Researcher: The target is a flavin reductase family protein from an Alphaproteobacteria bacterium: MTDQPAIDSRAYRDTLGRMPTGVTIITTCNEAGERAGATVGSFTSLSLDPPLVQFSLDKTAICHPQFVESSHFAINVLAEDQTDLSGVFASKKDRPWDELSLIAGEKSAAPLLAGCVAYIECAHEATYPGGDHDIFVGRVLSLRIEGLDRRPLLFFGGAYHRLDTDVIA

The starting minibinder is: GIEEEIREFFEEYADSPDLFFLFYQLVQDLGIDDEEKFEEAENVLKEIREELGMDEEVFENLLFILEYPYSLNSEDGEYEFDFI

Structure prediction before any mutation:
């Protein structure tokens, strides 16, 4: 094995962490009604025509096989008061689906998590390799904003944040 | 050690507007990569919470800042945060 100077993983995370992201939970459901979900910070837009979005998921994540197998998934864009929910879907434990407040999707069987700022329901368009993660591409089937007064949860510098109330004029 | 470093940190920075960012740097420097180290750090943080009368939201944020790097450096933890 040729040992090239590796980018230090801490330097990678510290540098990339200077770019704030939203926090999303990706959810899906198989034909047997079994649900899965994972918190990710990698969600972003991809295309307007066709309408595509993307996220990446660590190949070692417990729920990774369920997303590989999925025909559809939903993006739950978390609100600033949902840090507990973010932690639940980053846990290695089974999800407490029976205790969660769920909403039915408009265009898919994916469970939606109540209280979010927005929901995006997708057909599973494609999966591509991306090193230690796989890249999941979704074709958008439904878009929903849950209320303009809900404020998003942010991740920046290794911690959760809220938006400041000041809008830059 | 871990306890001394964390206590010295709060002696200097407990009231800093940059508290969370600075704590994140310290936690990463400590190299917490196993359960024994994590428990030591967690216990010290709980003691400091009581000693300082720390606001619960601040404490929960500091606890997350301990958990997140631990989840990246150890397979033993309860979390698999994916924020890269």
């Amino acid at each position: 094995m040729t040992d090239q100077p590796a980018i230090d993983s801490r330097a990678y995370r510290d540098t990339l962490g200077r770019m704030p992201t939203g926090v999303t939970i990706i959810t899906t459901c198989n034909e047997a009604g079994e649900r899965a979900g994972a918190t990710v910070g990698s969600f972003t837009s991809l295309s307007l025509d066709p309408p595509l979005v993307q996220f990446s998921l660590d190949k070692t994540a417990i729920c990774h096989p369920q997303f590989v197998e999925s025909s559809h998934f939903a993006i739950n864009v978390l609100a600033e008061d949902q840090t507990d929910l973010s932690g639940v879907f980053a846990s290695k434990k089974d999800r407490p689906w029976d205790e969660l407040s769920l909403i039915a999707g408009e265009k898919s069987a994916a469970p939606l998590l109540a209280g979010c700022v927005a929901y995006i329901e997708c057909a599973h368009e494609a999966t591509y390799p991306g090193g230690d993660h796989d890249i999941f591409v979704g074709r958008v089937l439904s878009l929903r904003i849950e209320g303009l007064d809900r404020r998003p949860l942010l991740f920046f510098g290794g911690a959760y944040h809220r938006l400041d109330t000041d809008v830059i004029a | 050690g871990i306890e001394e470093e964390i206590r010295e940190f709060f002696e200097e920075y407990a009231d800093s507007p940059d508290l969370f960012f600075l704590f994140y740097q310290l936690v990463q420097d400590l190299g917490i990569d196993d359960e024994e180290k994590f428990e030591e750090a967690e216990n010290v943080l709980k003691e400091i919470r009581e000693e300082l009368g720390m606001d619960e939201e601040v404490f929960e944020n500091l606890l997350f800042i301990l958990e997140y790097p631990y989840s990246l450096n150890s397979e033993d933890g309860e979390y698999e945060f994916d924020f890269i």

Modeller: Nothing here comes from an assay; all structures and effects on binding are computed predictions.

Researcher: Which way does binding move with the binder substitution D82L?

Modeller: Sharply downward, in the prediction. D82, in the binder's tail loop, pairs its backbone with target G41 and hydrogen bonds to target H133 and the D58 backbone. The mutant has no reliable bound pose. Leucine's side chain cannot hydrogen bond, which probably makes it a poor fit for this polar spot. The starting design remains our template, the best design so far.

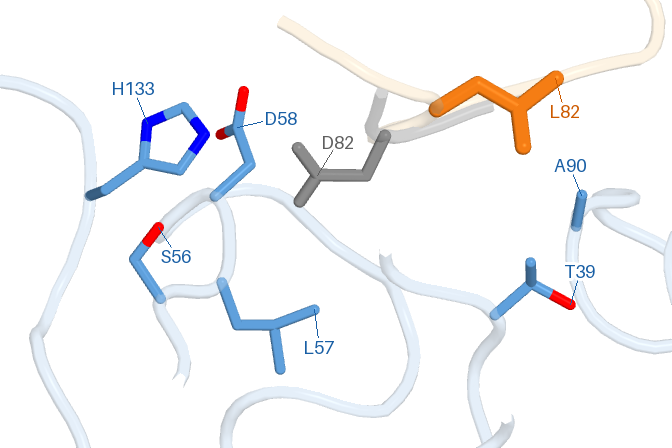
D82L is shown with the old side chain gray, the new one orange, and target residues including D58 and H133 blue. Throughout, dashed lines are the polar contacts of just the one model drawn; some don't hold up in repeat predictions, and the text doesn't count them.

Researcher: Your verdict on F64Y: tighter, looser or the same?

Modeller: Predicted to be much looser, so it is dropped. F64, on binder helix 4, rests against target F155, A159 and Y160. With tyrosine, the binder cannot be placed with confidence. The added hydroxyl may be costly to bury in this hydrophobic patch.

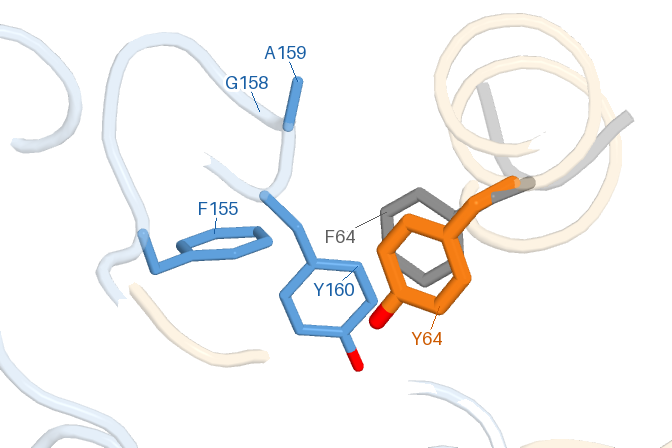
F64Y is shown with target F155, G158, A159 and Y160.

Researcher: Is Q25Y/E80W good or bad for binding?

Modeller: Very bad, as modelled, and the template stays. Q25 on binder helix 2 hydrogen bonds to target R10. E80 in the tail lies against target A61 and K92 and bonds to the backbones of I62 and A90. The mutant's pose is uncertain. Bulky rings could disrupt either polar site, but neither substitution can be blamed alone.

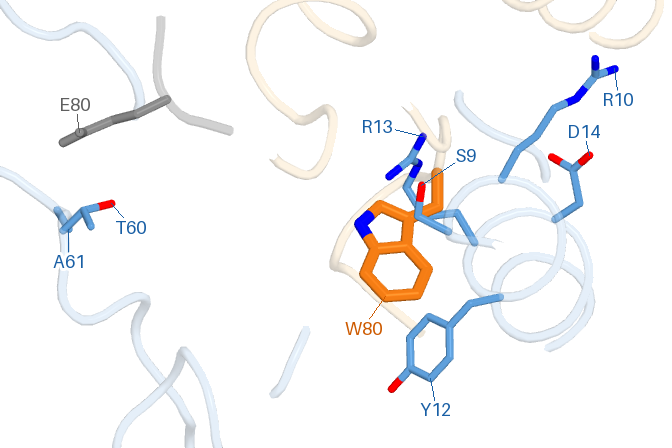
E80W is laid onto the earlier design's pose, with target residues including R10, T60 and A61.

Researcher: Do you see G77D/E78H as a gain or a loss?

Modeller: A large predicted loss, so neither is kept. Both binder loop residues hydrogen bond through their backbones to target K92, and the mutant yields no trustworthy pose. A change in loop shape or local charge might be responsible.

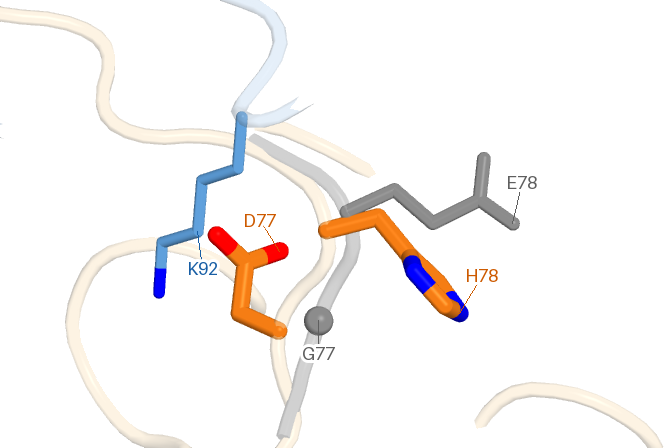
G77D/E78H is shown with target K92.

Researcher: In which direction does G77S take binding?

Modeller: Upward: predicted binding improves, and G77S enters the template. Serine keeps the same backbone hydrogen bond to target K92, so the contacts don't explain the gain. Being less flexible than glycine, it may help the loop hold its bound shape.

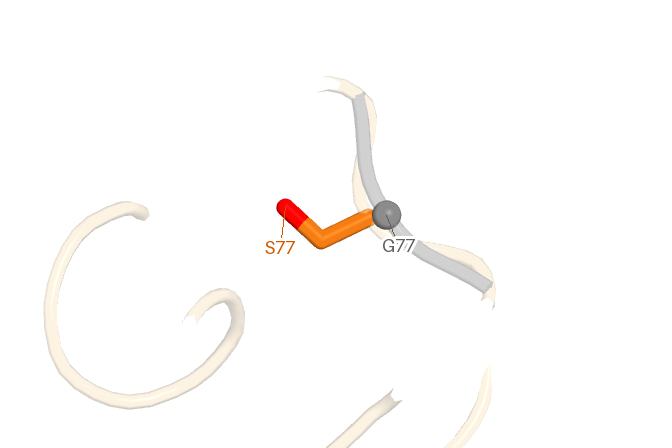
G77S is shown with no target residue close enough to draw.

Researcher: Is F83Y tighter, looser or the same?

Modeller: Looser, by prediction, so phenylalanine stays. In the binder's tail, F83 nestles among target V23, T39, V40, G41, F155 and Y160. Tyrosine adds hydrogen bonds to target S86 and Y160 but gives up the packing against T39 and V40. Apparently the new bonds do not repay the lost fit and the cost of taking a hydroxyl out of water.

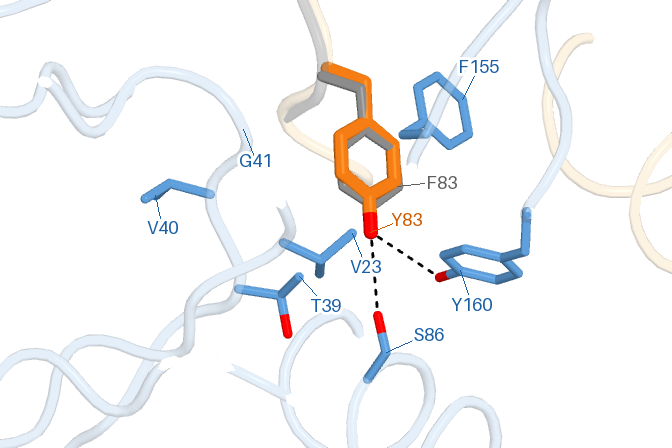
F83Y is shown with target V23, T39, V40, G41, S86, F155 and Y160.

Researcher: Good or bad for binding: Q25G/D82R?

Modeller: Predicted to be very bad, and it is discarded. No dependable pose emerges. Glycine removes the binder side chain that bonds to target R10 and may weaken helix 2. Arginine puts a long, positive group where aspartate meets target D58 and H133. That fits the idea that position 82 needs a small hydrogen bond acceptor, though either substitution could do the damage.

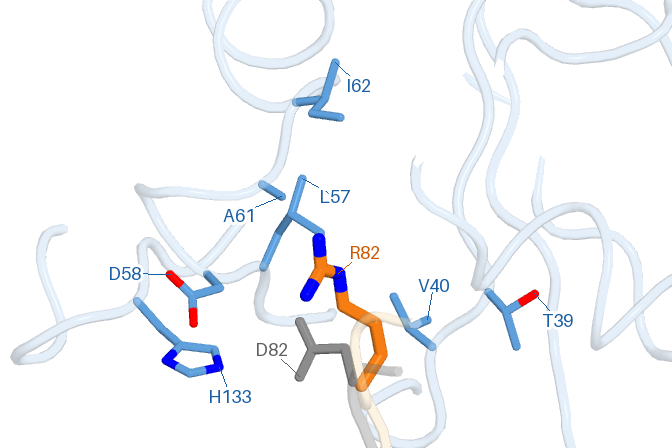
D82R is shown with target residues including T39, D58 and H133.

Researcher: Would you call F21Y/I65T a gain or a loss?

Modeller: A predicted gain, and both join the template. On binder helix 4, I65 leans on target A159, whereas threonine hydrogen bonds to the target's G158 backbone. On helix 2, F21 only grazes target R18, and tyrosine grazes R18 and G157.

Elsewhere, binder F20 now meets target A159, binder N61 bonds to the target's Y160 backbone, and the binder's Q25 backbone bonds to target R10. Binder Y68 and F83 lose contact with target G158 and Y160, respectively. A small polar side chain plausibly suits this exposed stretch of backbone, but the credit belongs to the pair.

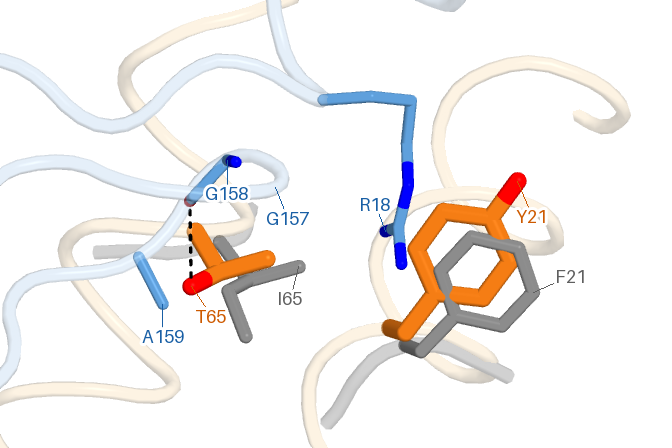
F21Y/I65T is shown with target R18, G157, G158 and A159.

Researcher: Does E57D shift binding up or down?

Modeller: No clear shift is predicted, so the template keeps glutamate. Either acid on binder helix 4 forms a salt bridge with target R162, whose flexible side chain presumably accommodates the shorter reach. The backbone bond from binder Q25 to target R10 disappears at no evident cost.

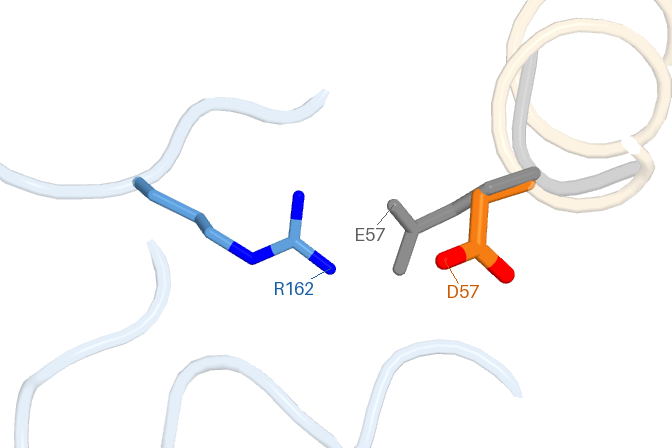
E57D is shown with target R162.

Researcher: What is the verdict on Q25W: tighter, looser or unchanged?

Modeller: Much looser in the model, so glutamine stays. Tryptophan lies against target R10 and D14 but loses both the side-chain and backbone hydrogen bonds to R10. Binder F20 and N61 also lose their contacts, while Y68 and F83 regain target G158 and Y160. A large ring seems a poor replacement for hydrogen bonding on this charged surface.

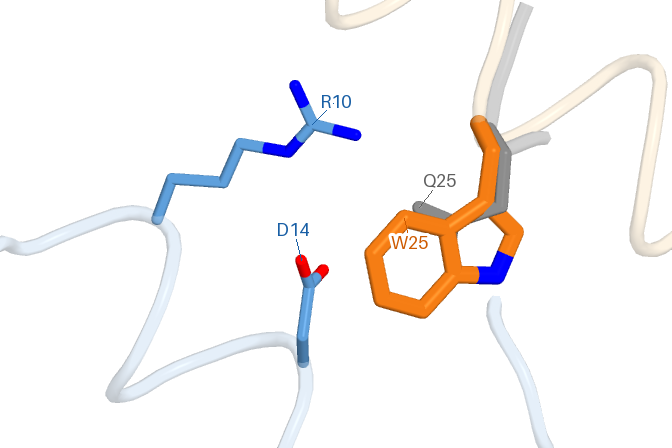
Q25W is shown with target R10 and D14.

Researcher: Is F20P good or bad?

Modeller: Neither, as predicted, and it is not adopted. F20 on binder helix 2 sits against target A159, which proline hardly reaches. Binder T65 trades its bond to target G158 for packing against A159. The ring at position 20 therefore looks dispensable.

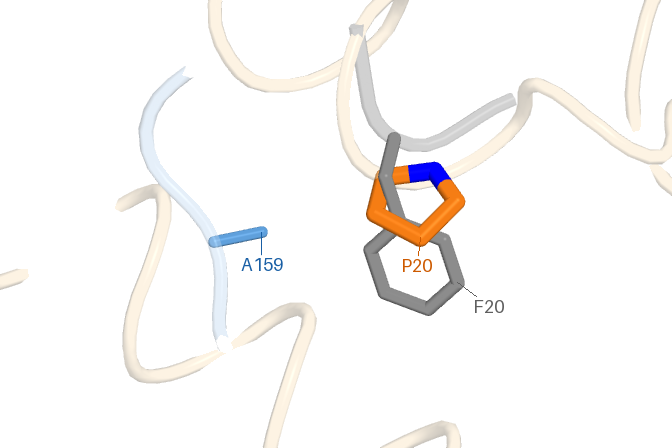
F20P is shown with target A159.

Researcher: In your view, is Y24L/Q25T a gain or a loss?

Modeller: A large computed loss, leaving the template as it is. On binder helix 2, Y24 covers target G157 and G158, while Q25 bonds to target R10. Their replacements only brush G157 and R10, and the contacts elsewhere shift as they do with Q25W. Glycines leave backbone open for a flat ring to lie on, and threonine is shorter than glutamine, so both substitutions may contribute.

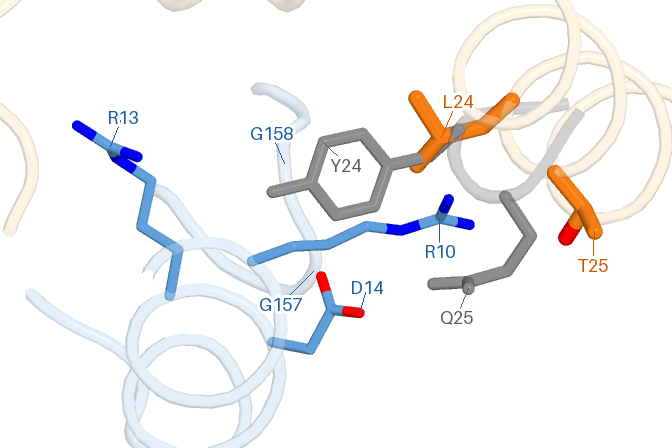
Y24L/Q25T is shown with target R10, R13, D14, G157 and G158.

Researcher: What direction does binding take with Q28M/E47K?

Modeller: It is expected to stay about level, so neither is carried forward. On binder helix 2, methionine keeps Q28's packing against target R10 but loses its hydrogen bond to target D14, which binder Q25 now engages. Other contacts reshuffle, including loss of the bond from binder T65 to target G158. Position 47, on helix 3, makes no lasting target contact with either charge.

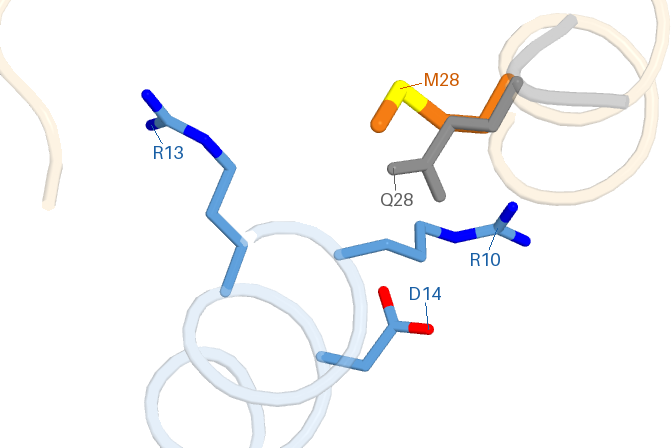
Q28M is shown with target R10, R13 and D14.

Researcher: Tighter, looser or the same with E60K?

Modeller: About the same by prediction, and the template is unchanged. E60 on binder helix 4 has no stable partner on the target, while lysine forms a salt bridge with target D84. The new contact brings no clear benefit, perhaps because water competes well for both charges.

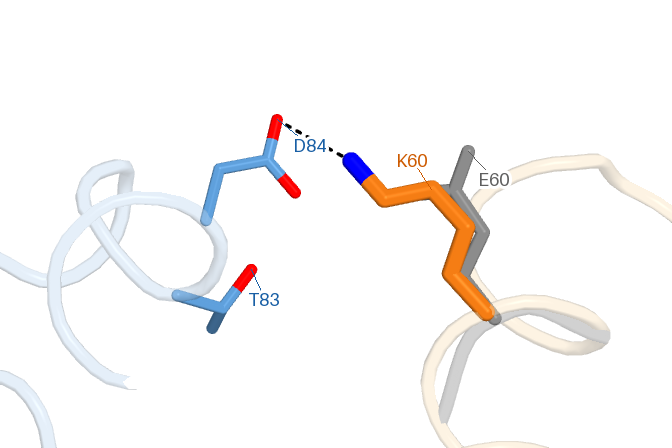
E60K is shown with target T83 and D84.

Researcher: Is D29W/F83Q good or bad for binding?

Modeller: Very bad, according to the prediction, so both are dropped. D29 on binder helix 2 forms a salt bridge with target R10, which tryptophan scarcely contacts. In the tail, glutamine bonds to the target's G41 backbone and still meets F155, but loses V23 and T39. Binder Q25 and N61 lose hydrogen bonds too, although N73 gains one to target R13. Lost charge pairing and a poorly filled pocket are both plausible causes.

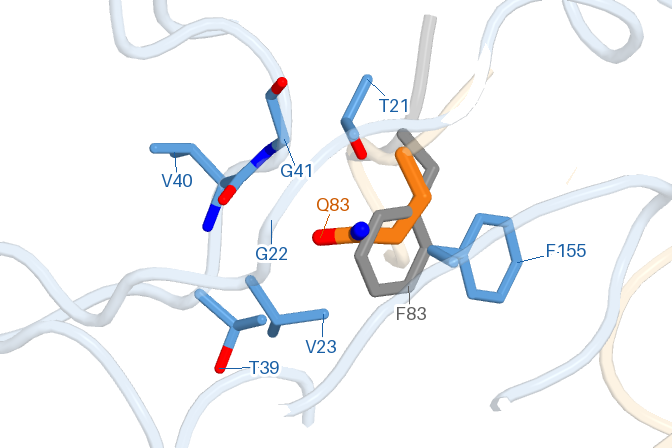
F83Q is shown with target residues including V23, T39, G41 and F155.

Researcher: Is Q28M alone a gain or a loss?

Modeller: Seemingly a wash in the model, so Q28 stays. Methionine again keeps the packing against target R10 and gives up the bond to D14. The binder also loses its Q25 backbone bond and its T65 bond, while its Y68 regains target G158. The hydrogen bond from position 28 appears optional.

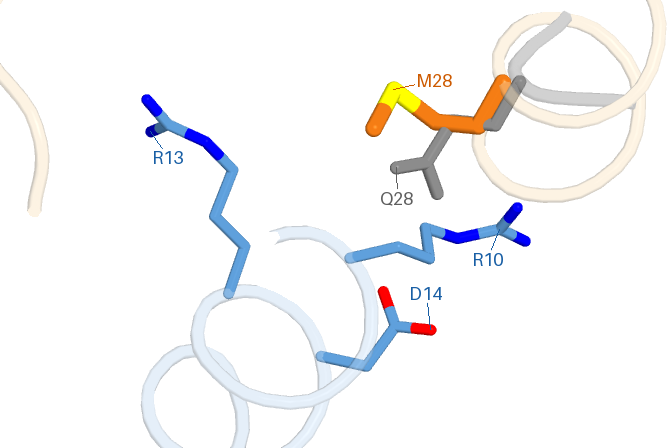
Q28M alone is shown with target R10, R13 and D14.

Researcher: Does binding rise or fall with D34S/E57D?

Modeller: No real change is predicted, and the template stands. Binder loop position 34 has no persistent target contact as either residue, and aspartate at 57 again preserves the salt bridge to target R162.

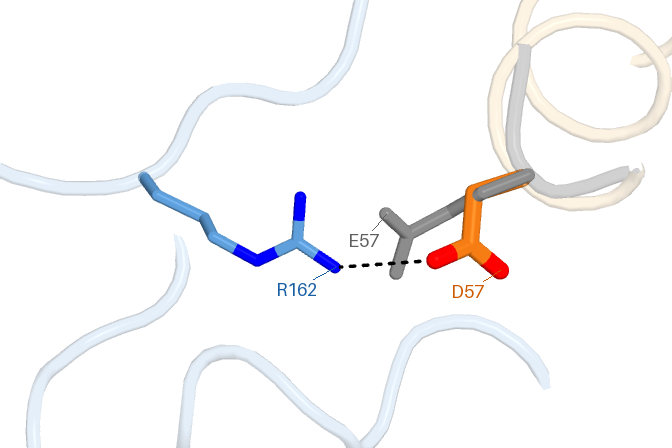
E57D is shown beside target R162.

Researcher: Which design is best overall?

Modeller: The one carrying F21Y/I65T/G77S, which is predicted to bind far better than the start and has a confidently modelled interface: GIEEEIREFFEEYADSPDLFYLFYQLVQDLGIDDEEKFEEAENVLKEIREELGMDEEVFENLLFTLEYPYSLNSEDSEYEFDFI

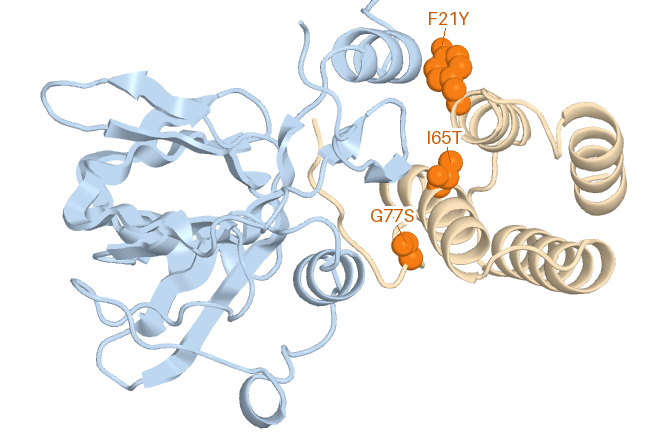
The final complex is shown with the target pale blue, the binder pale orange, and side chains that differ from the start as orange spheres.

Researcher: What does this target want from a binder?

Modeller: The predictions favor a tail that pairs its backbone with target G41, A90 and K92. They prefer serine to glycine at binder position 77, aspartate at 82 for hydrogen bonding near target D58 and H133, and phenylalanine at 83 for the pocket lined by target V23, T39 and F155.

On the binder's helices, they favor phenylalanine at 64 against target F155, A159 and Y160, and glutamine at 25 for hydrogen bonding to target R10. Binder Y21 and T65 are favored together, with threonine reaching the target's G158 backbone. The binder's Y24 ring and D29 charge look worth keeping, though that evidence comes only from double mutants.

The predictions argue against adding a hydroxyl to binder F64 or F83, or replacing Q25 or D82 with hydrophobic bulk. The substitutions tried at binder positions 20, 28, 34, 47, 57 and 60 matter little. An extra hydrogen bond or salt bridge does not by itself improve predicted binding, so preserve the hydrophobic fit and the key polar contacts before adding new ones.